User: The target is TrmK, the tRNA (adenine(22)-N(1))-methyltransferase from Bacillota: RTILEEGAAKLIGVTKLILQPNIAAWQLREWSEQNYWLITSEAILREDNKIYEIMVLTPSEKPVTWTKQEIFFGPCLLQEQSAIFKSKWRHEANTWQNIIQTISNNQPISTENQAKIRELEHKIALVEDVLK

The starting design is a 92-residue minibinder: SISEAVKVKKPRPFSAGGVLIVAVMIERVEIEGETERDRLELELVELEQIIERLERIQREEGGLMSPDERRSLRLILRFLRMERREVRRRLQ

Here is the predicted structure of the unmutated complex.
């Protein structure tokens, strides 16, 4: 995200961006929304037991607006919901549940950790709602 | 011909924060009464040019890339080849 902001001048004249984010793809989707880049295609791929995402952006003359679910999961990936997509998010939700359990086992729970639990519970609920 | 209607200018991969970014500049001539088949043929020409350029970069400059960059390029090429295969299928 920050690096895309630093490289914005290099994007003049560009009609398509093909990105492979390593972390926090939702931050790139927020950036694309704020910067008039339409997400036109996405893919989710497994290689060496790791899951990777690819997104394709094209310039938009109109404001781009995605829902919070679309930003978090990917508008194209959300519509397709491949087996790899489902496997990724089940694993993420399980990881978050384990973190909540670990924090909850260390009483008393700090205000910071209470906020962390609420954040993770929210993310788990998003995943459960999408994967029903 | 349809192939003359699309010119993909030098794709420019660059790395930012461990993210490989392929920036593509496409010049496309507007075709009057463009059909869906015309659109697919133009997309195929675009994909072929992007794939060819990235494959050349992989061969000639791969040794200058970090392992993360090489993996990202490999994954992007895999994606593009999948897209090319799907477009070819729809043109049959």
């Amino acid at each position: 995200r920050t690096i895309l902001e630093e490289g914005a001048a290099k994007l003049i004249g560009v009609t398509k961006l093909i990105l492979q984010p390593n972390i926090a793809a939702w931050q790139l989707r927020e950036w694309s929304e704020q910067n008039y880049w339409l997400i036109t295609s996405e893919a989710i791929l497994r290689e060496d037991n790791k899951i990777y995402e690819i997104m394709v952006l094209t310039p938009s003359e109109k404001p781009v607006t995605w829902t919070k679910q679309e930003i978090f999961f990917g508008p194209c990936l959300l519509q397709e919901q491949s087996a790899i997509f489902k496997s990724k998010w089940r694993h993420e939700a399980n990881t978050w549940q384990n973190i909540i359990q670990t924090i909850s086992n260390n009483q008393p729970i700090s205000t910071e950790n209470q906020a962390k639990i609420r954040e993770l519970e929210h993310k788990i609920a998003l995943v459960e709602d999408v994967l029903k | 011909s349809i192939s003359e209607a699309v010119k993909v200018k030098k794709p420019r991969p660059f790395s930012a924060g461990g993210v490989l970014i392929v920036a593509v500049m496409i010049e496309r001539v507007e075709i009057e009464g463009e059909t869906e088949r015309d659109r697919l043929e133009l997309e195929l020409v675009e994909l072929e040019q992007i794939i060819e350029r990235l494959e050349r970069i992989q061969r000639e400059e791969g040794g200058l890339m970090s392992p993360d960059e090489r993996r990202s390029l490999r994954l992007i090429l895999r994606f593009l080849r999948m897209e090319r295969r799907e477009v070819r299928r729809r043109l049959q």

Where does it sit?

Model: The binder's second strand pairs with the target strand running from T15 to Q20. Its second helix lies across target I18, Q20 and neighbouring strands, including L45, E47, Y52 and I54. All structures and binding effects here are a model's predictions, not measurements.

User: Binder I31 is in a loop, with no steady target contact. If we make I31S, do we lose affinity?

Model: No, predicted affinity is kept. Serine makes no lasting contact either, which probably explains the indifference, although binder I26 slips off target K16. The starting design remains the running best.

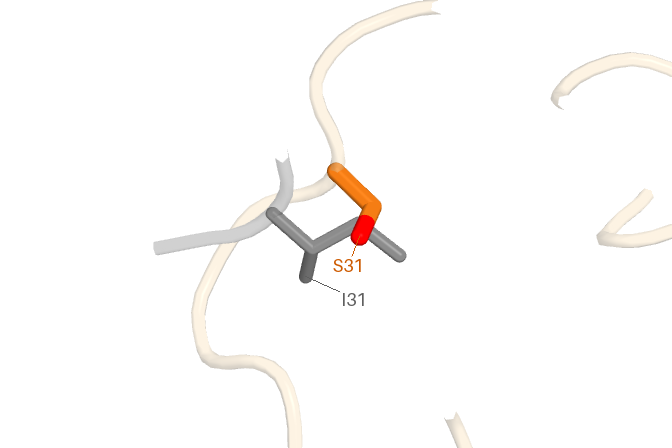
Binder I31S, with no target residue near enough to draw; close-ups show old side chains in gray, new ones in orange and target residues in blue. Only one of the repeated predictions is pictured each time, with dashes for its possible hydrogen bonds; the discussion ignores those that don't recur across predictions.

User: On the second strand, V19 rests on target P21, while I26 touches target K16 and hydrogen-bonds to T15 through its backbone. Categorise V19F/I26N: affinity-enhancing, affinity-reducing or affinity-neutral.

Model: Affinity-neutral, as predicted. F19 spreads across target Q20, P21 and N22, and N26 keeps the backbone bond while leaning on T15. Binder L20 loses its backbone pairing with target Q20, so gains and losses may cancel. Neither substitution is kept.

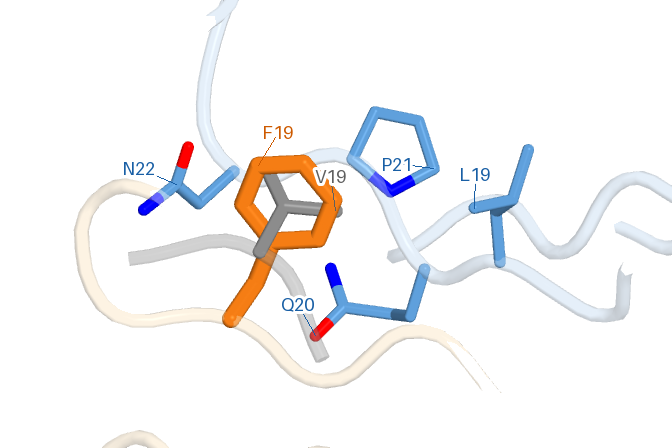
Binder V19F beside target L19, Q20, P21 and N22.

User: Binder F14, on the first strand, grazes target L11, and M25, on the second, covers target G13 and V14. Does F14L/M25L do anything to binding at all?

Model: Yes, it is predicted to weaken it, so the pair is dropped. L14 still grazes target L11, L25 reaches only G13, and binder V19 leaves target P21. Reduced packing may be the cause, but this variant cannot say which substitution matters.

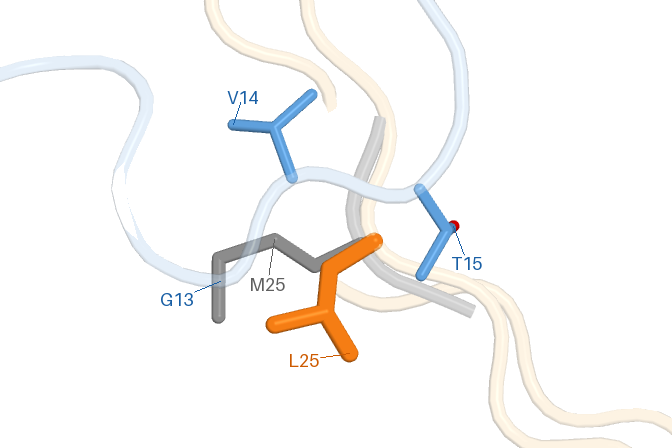
Binder M25L beside target G13, V14 and T15.

User: Binder I76, on the second helix, lies against target I18 and Q20. Would I76N help or hurt the interaction?

Model: Hurt, by the prediction, and I76 stays. Asparagine hydrogen-bonds to target Q20 but gives up I18, while binder S72 and L75 stop packing against Q20. A polar bond seems a poor exchange for that close nonpolar fit.

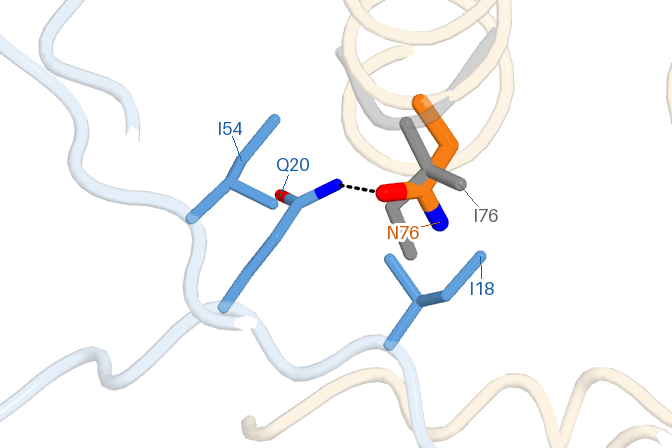
Binder I76N beside target I18, Q20 and I54.

User: Return to binder M25, over target G13 and V14. Assess whether M25L alone damages binding.

Model: It doesn't; modelled binding is stable, and the running best is unchanged. Leucine again touches only target G13, so the V14 contact looks dispensable. The earlier loss therefore points to F14L, alone or in combination.

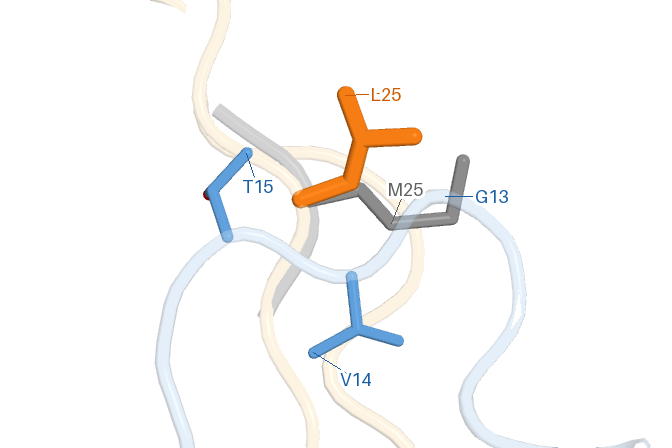
Binder M25L on its own, with target G13, V14 and T15.

User: Binder A23, in the pairing strand, touches target V14, and F79, on the second helix, sits on target A43, I54 and V56. If we make A23V/F79W, do we lose affinity?

Model: Yes, predicted affinity falls, and both are discarded. V23 adds target L17 and W79 keeps the phenylalanine's partners, but binder L80 comes off target I18. Extra bulk at either position may disturb the fit.

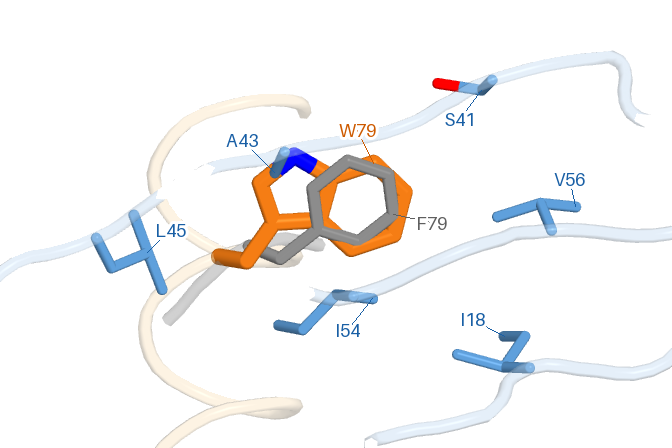
Binder F79W among target I18, S41, A43, L45, I54 and V56.

User: Binder K10, on the first strand, has no stable contact with the target. How would you categorise K10N?

Model: Affinity-enhancing in the model, so this becomes the running best. N10 makes no steady contact either, though binder V24 now rests against target K16. The contacts don't really explain the gain, which may be indirect.

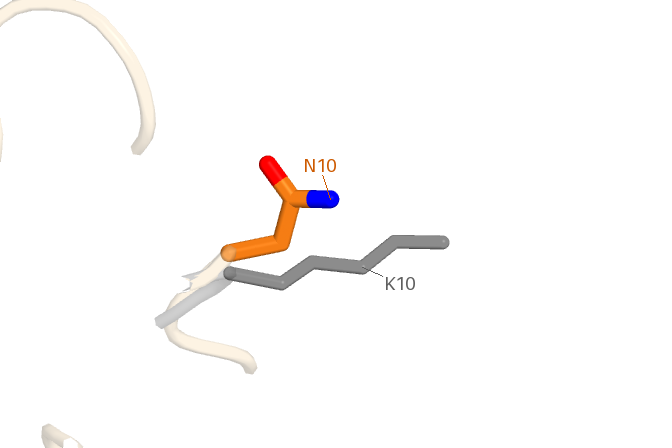
Binder K10N, with no target residue close enough to show.

User: In the pairing strand, I21 started out against target L4 and L19, and A23 against target V14. Does I21K/A23V affect binding at all?

Model: Yes, it weakens predicted binding, and the pose shifts. K21 now pairs with the backbone of target Q20 and touches N22, while V23 moves onto target L19. A charged lysine may suit the leucine patch poorly, but A23V has now appeared in two weaker variants, so the cause is unresolved. Neither is adopted.

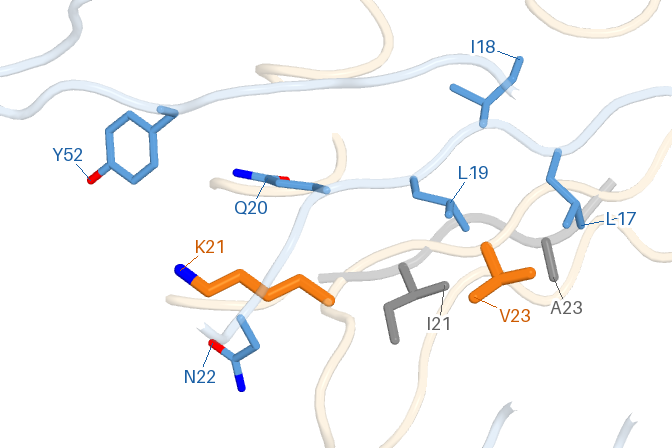
Binder I21K/A23V, with the old binder laid onto the new pose, near target L17, I18, L19, Q20, N22 and Y52.

User: Binder I76 spans target I18 and Q20. Would I76L help or hurt?

Model: Hurt, and the predicted loss is large. Leucine holds target I18 but loses Q20, and binder S72 and L75 again stop packing against Q20. Since both asparagine and leucine do this, the position seems to need isoleucine's shape, branched close to the backbone, beyond simple hydrophobicity. I76 stays.

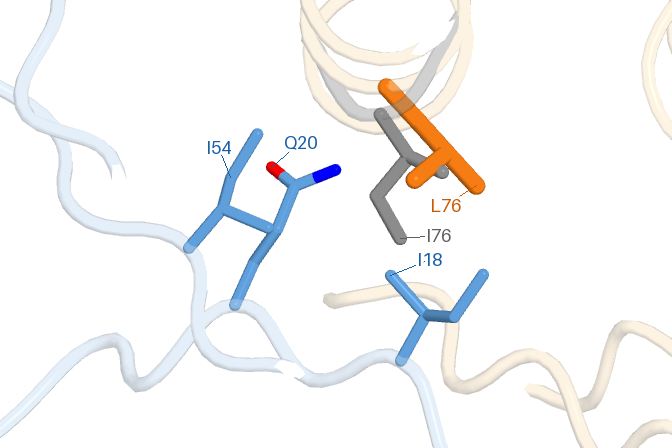
Binder I76L beside target I18, Q20 and I54.

User: Binder D68, early in the second helix, makes no lasting target contact. Assess whether D68S damages binding.

Model: It doesn't; computed binding holds steady. S68 brushes target N22 and binder S72 gains a hydrogen bond to it, while binder R78 leaves target L45. These shifts may offset each other, and the running best stands.

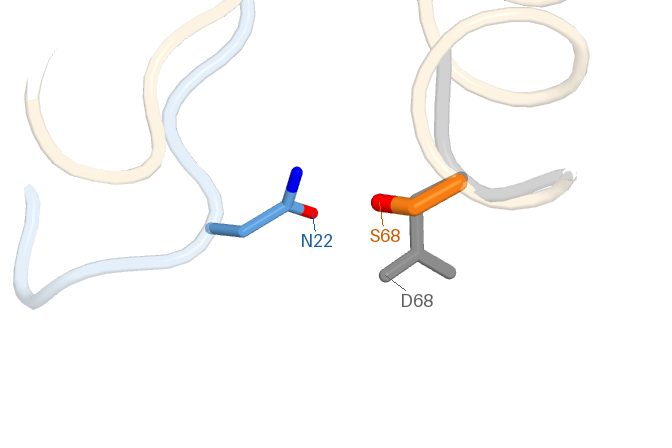
Binder D68S near target N22.

User: Binder V22 pairs with the backbone of target I18, and I26 bonds to target T15 and touches K16. Do we lose affinity with V22M/I26N?

Model: Yes, affinity is expected to fall, so neither goes forward. Both backbone bonds survive, M22 adds side-chain contact with target I18, and N26 leans on T15. I26N was tolerated alongside V19F, which casts suspicion on V22M without isolating it. Valine's stronger preference for strands could matter.

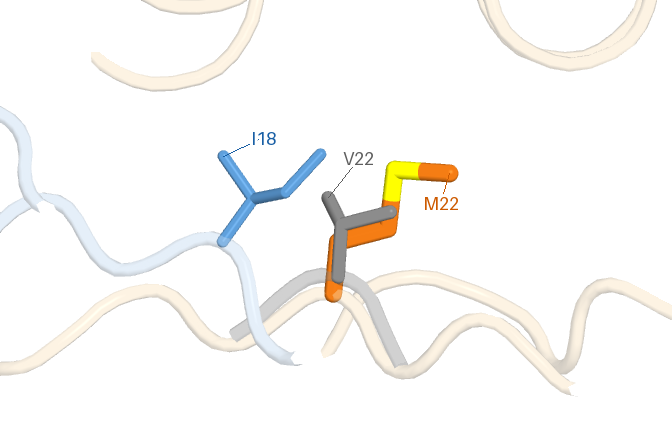
Binder V22M beside target I18.

User: On the second helix, R74 forms a salt bridge with target E47, and E83 just reaches target S41. Categorise R74M/E83A.

Model: Affinity-reducing, by a large predicted margin, and the pair is dropped. M74 touches target E47 but cannot pair with its charge, and A83 has no steady contact. The lost salt bridge is a plausible cause, even though binder R78 picks up E47, but E83A may contribute too.

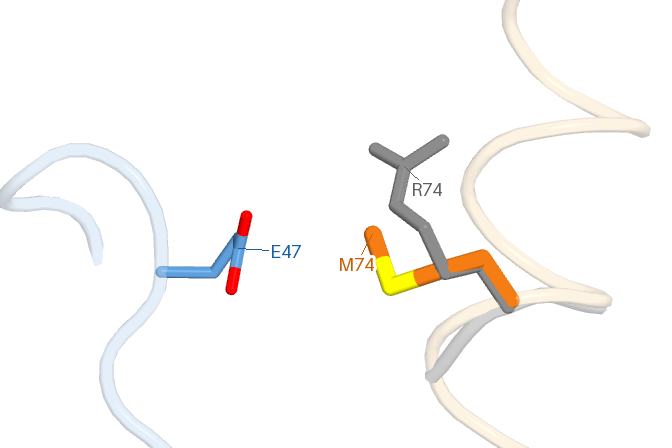
Binder R74M beside target E47.

User: Binder P11, on the first strand, has no steady target contact, and L20, on the second, pairs with the backbone of target Q20. Does P11L/L20F do anything to binding?

Model: Yes, it strengthens predicted binding and joins K10N in the running best. L11 still makes no steady contact, and F20 keeps the pairing. The gains lie elsewhere: binder R12 bonds to the backbone of target K10, binder G18 pairs with target I23, and binder I76 reaches target I54. The substitutions may settle the binder's own fold, though their roles can't be separated.

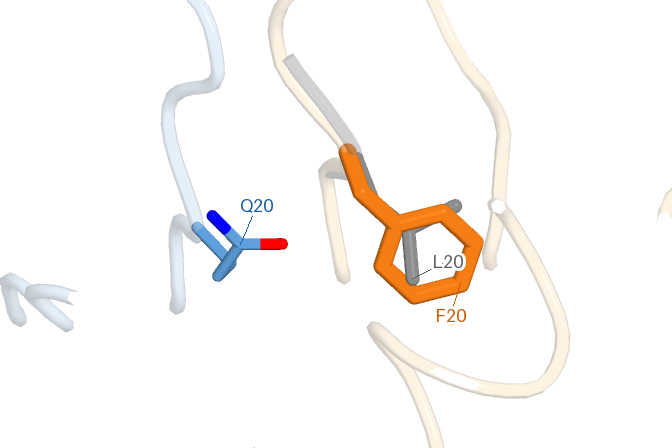
Binder L20F beside target Q20.

User: Binder R12 has that bond to target K10, and S72, on the second helix, touches and hydrogen-bonds to target Q20. Would R12F/S72L help or hurt?

Model: The model says hurt, so both are left behind. F12 lies against target K10 without the bond, and L72 contacts target Q20 and Y52, bonding to Q20 through its backbone. Binder R71 stops packing against Y52 and I76 leaves target I54, perhaps because leucine crowds the helix.

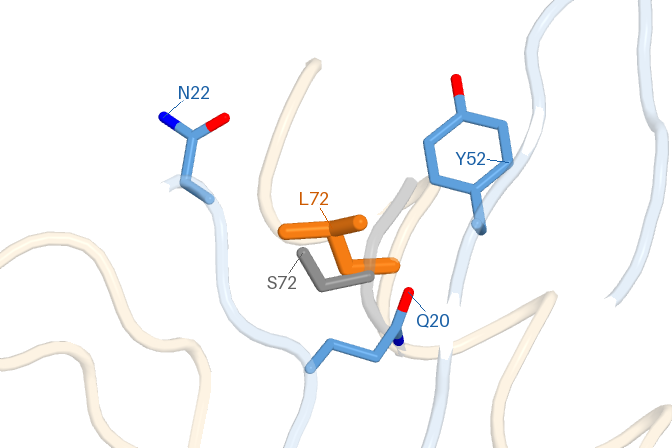
Binder S72L beside target Q20, N22 and Y52.

User: Binder G17, in a loop, skims target I3, E6 and I23, and M25 currently touches target G13. Assess whether G17W/M25W damages binding.

Model: It doesn't; predicted binding is stable. W17 lies on target I3 and bonds to its backbone, while W25 covers target G13 and V14 and bonds to the backbone of I12. Binder F14 loses contact with target K10. These edges apparently accommodate bulk without rewarding it, and neither tryptophan is kept.

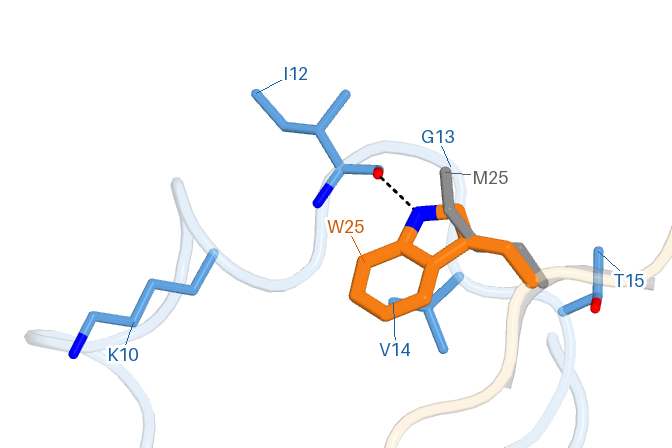
Binder M25W near target K10, I12, G13, V14 and T15.

User: Binder I21 now rests on target L19, and R71, on the second helix, touches and hydrogen-bonds to target Y52. If we make I21W/R71F, do we lose affinity?

Model: No, modelled affinity is kept. W21 reaches target L11, L17, L19 and W31, while F71 contacts target E47 and Y52 without the hydrogen bond. Broader nonpolar packing may balance that loss and binder I76's retreat from target I54. The running best stays.

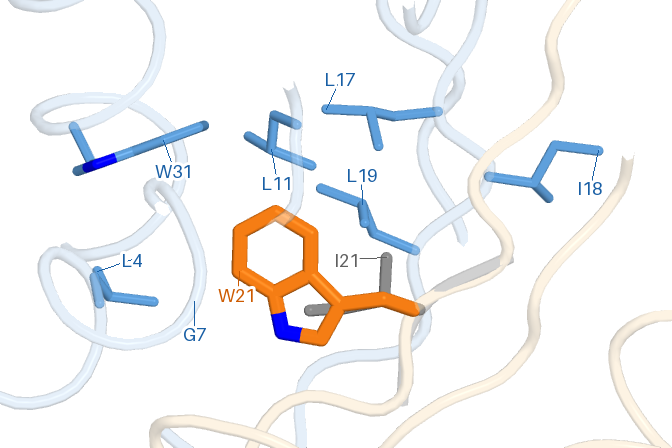
Binder I21W among target L4, G7, L11, L17, I18, L19 and W31.

User: With binder M25 still against target G13, how would you categorise M25S?

Model: Affinity-neutral in the prediction, and not carried forward. Serine hydrogen-bonds to the backbone of target G13. Leucine, serine and, within a pair, tryptophan are all tolerated here, suggesting this side chain matters little.

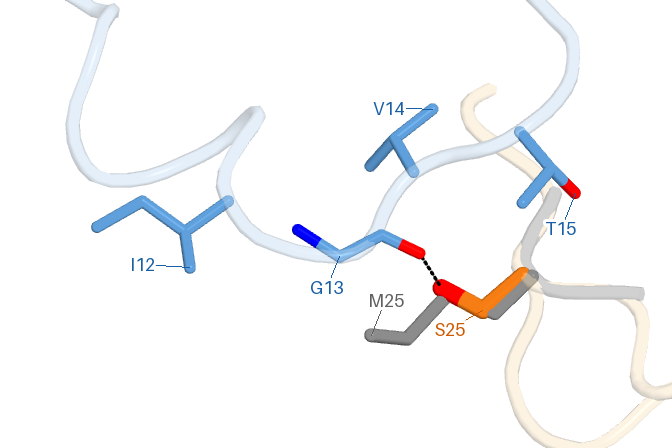
Binder M25S near target I12, G13, V14 and T15.

User: Binder E4, in a loop near the N-terminus, has no stable target contact. Does E4F do anything at all?

Model: Not really, it's predicted to be neutral, and E4 stays. Phenylalanine finds no steady partner either, presumably being too far from the interface.

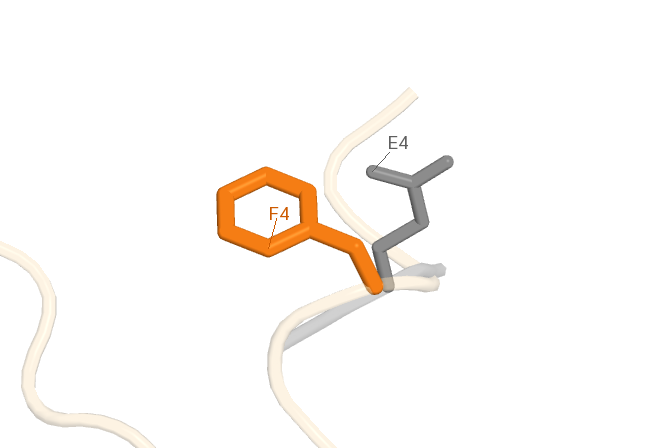
Binder E4F, with no target residue within drawing range.

User: Binder R12 bonds to the backbone of target K10, and L80, on the second helix, touches target I18. Would R12T/L80E help or hurt?

Model: Neither, really, according to the model, so the running best holds. T12 loses the bond and E80 only grazes target I18, while binder V22 gains contact with I18 and V19 with target I3, possibly compensating. The arginine's bond looks dispensable, hinting that S72L or the phenylalanine itself caused the R12F/S72L loss.

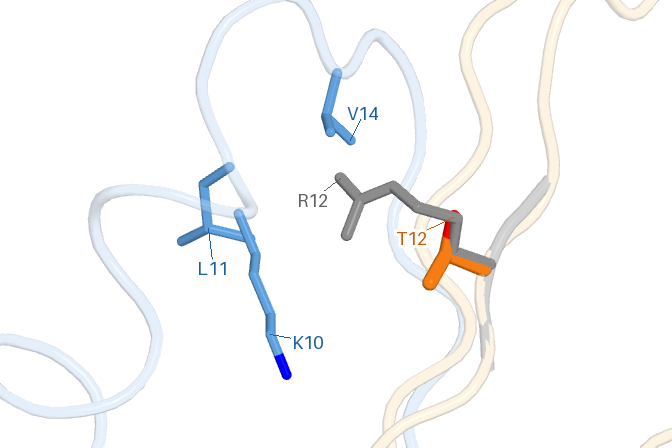
Binder R12T near target K10, L11 and V14.

User: Which design is best overall?

Model: The one carrying K10N/P11L/L20F, which has a confidently modelled interface and is predicted to bind far better than the start: SISEAVKVKNLRPFSAGGVFIVAVMIERVEIEGETERDRLELELVELEQIIERLERIQREEGGLMSPDERRSLRLILRFLRMERREVRRRLQ

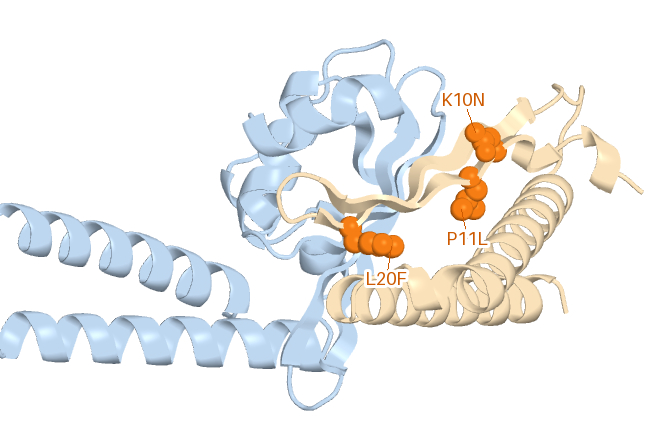
The final complex, with the target in pale blue, the binder in pale orange and side chains that differ from the start as orange spheres.

User: So what does this target want from a binder?

Model: The predictions favor a strand and a helix working together. Binder G18, F20, V22 and V24 pair through their backbones with the target's T15 to I23 stretch, with nonpolar V19 and I21 against target L19 and a small A23 against target V14. The gains came from binder positions 10, 11 and 20, probably indirectly, since none of the new side chains steadily touches the target.

On the helix, the clearest preference is isoleucine at 76, against target I18, Q20 and I54. Binder L75 and F79 extend the packing, and E46, on the other helix, forms a salt bridge with target K16. Paired substitutions suggest, less firmly, keeping a positive R74 opposite target E47, a small polar S72 beside target Q20, and F14 and V22 in the strands.

The predictions argue against leucine or asparagine at 76, and warrant caution with lysine at 21 or extra bulk at 23 and 79. Binder positions 4, 25, 31 and 68 look tolerant, and enlarging side chains simply to touch more of the target brings no predicted gain in these variants.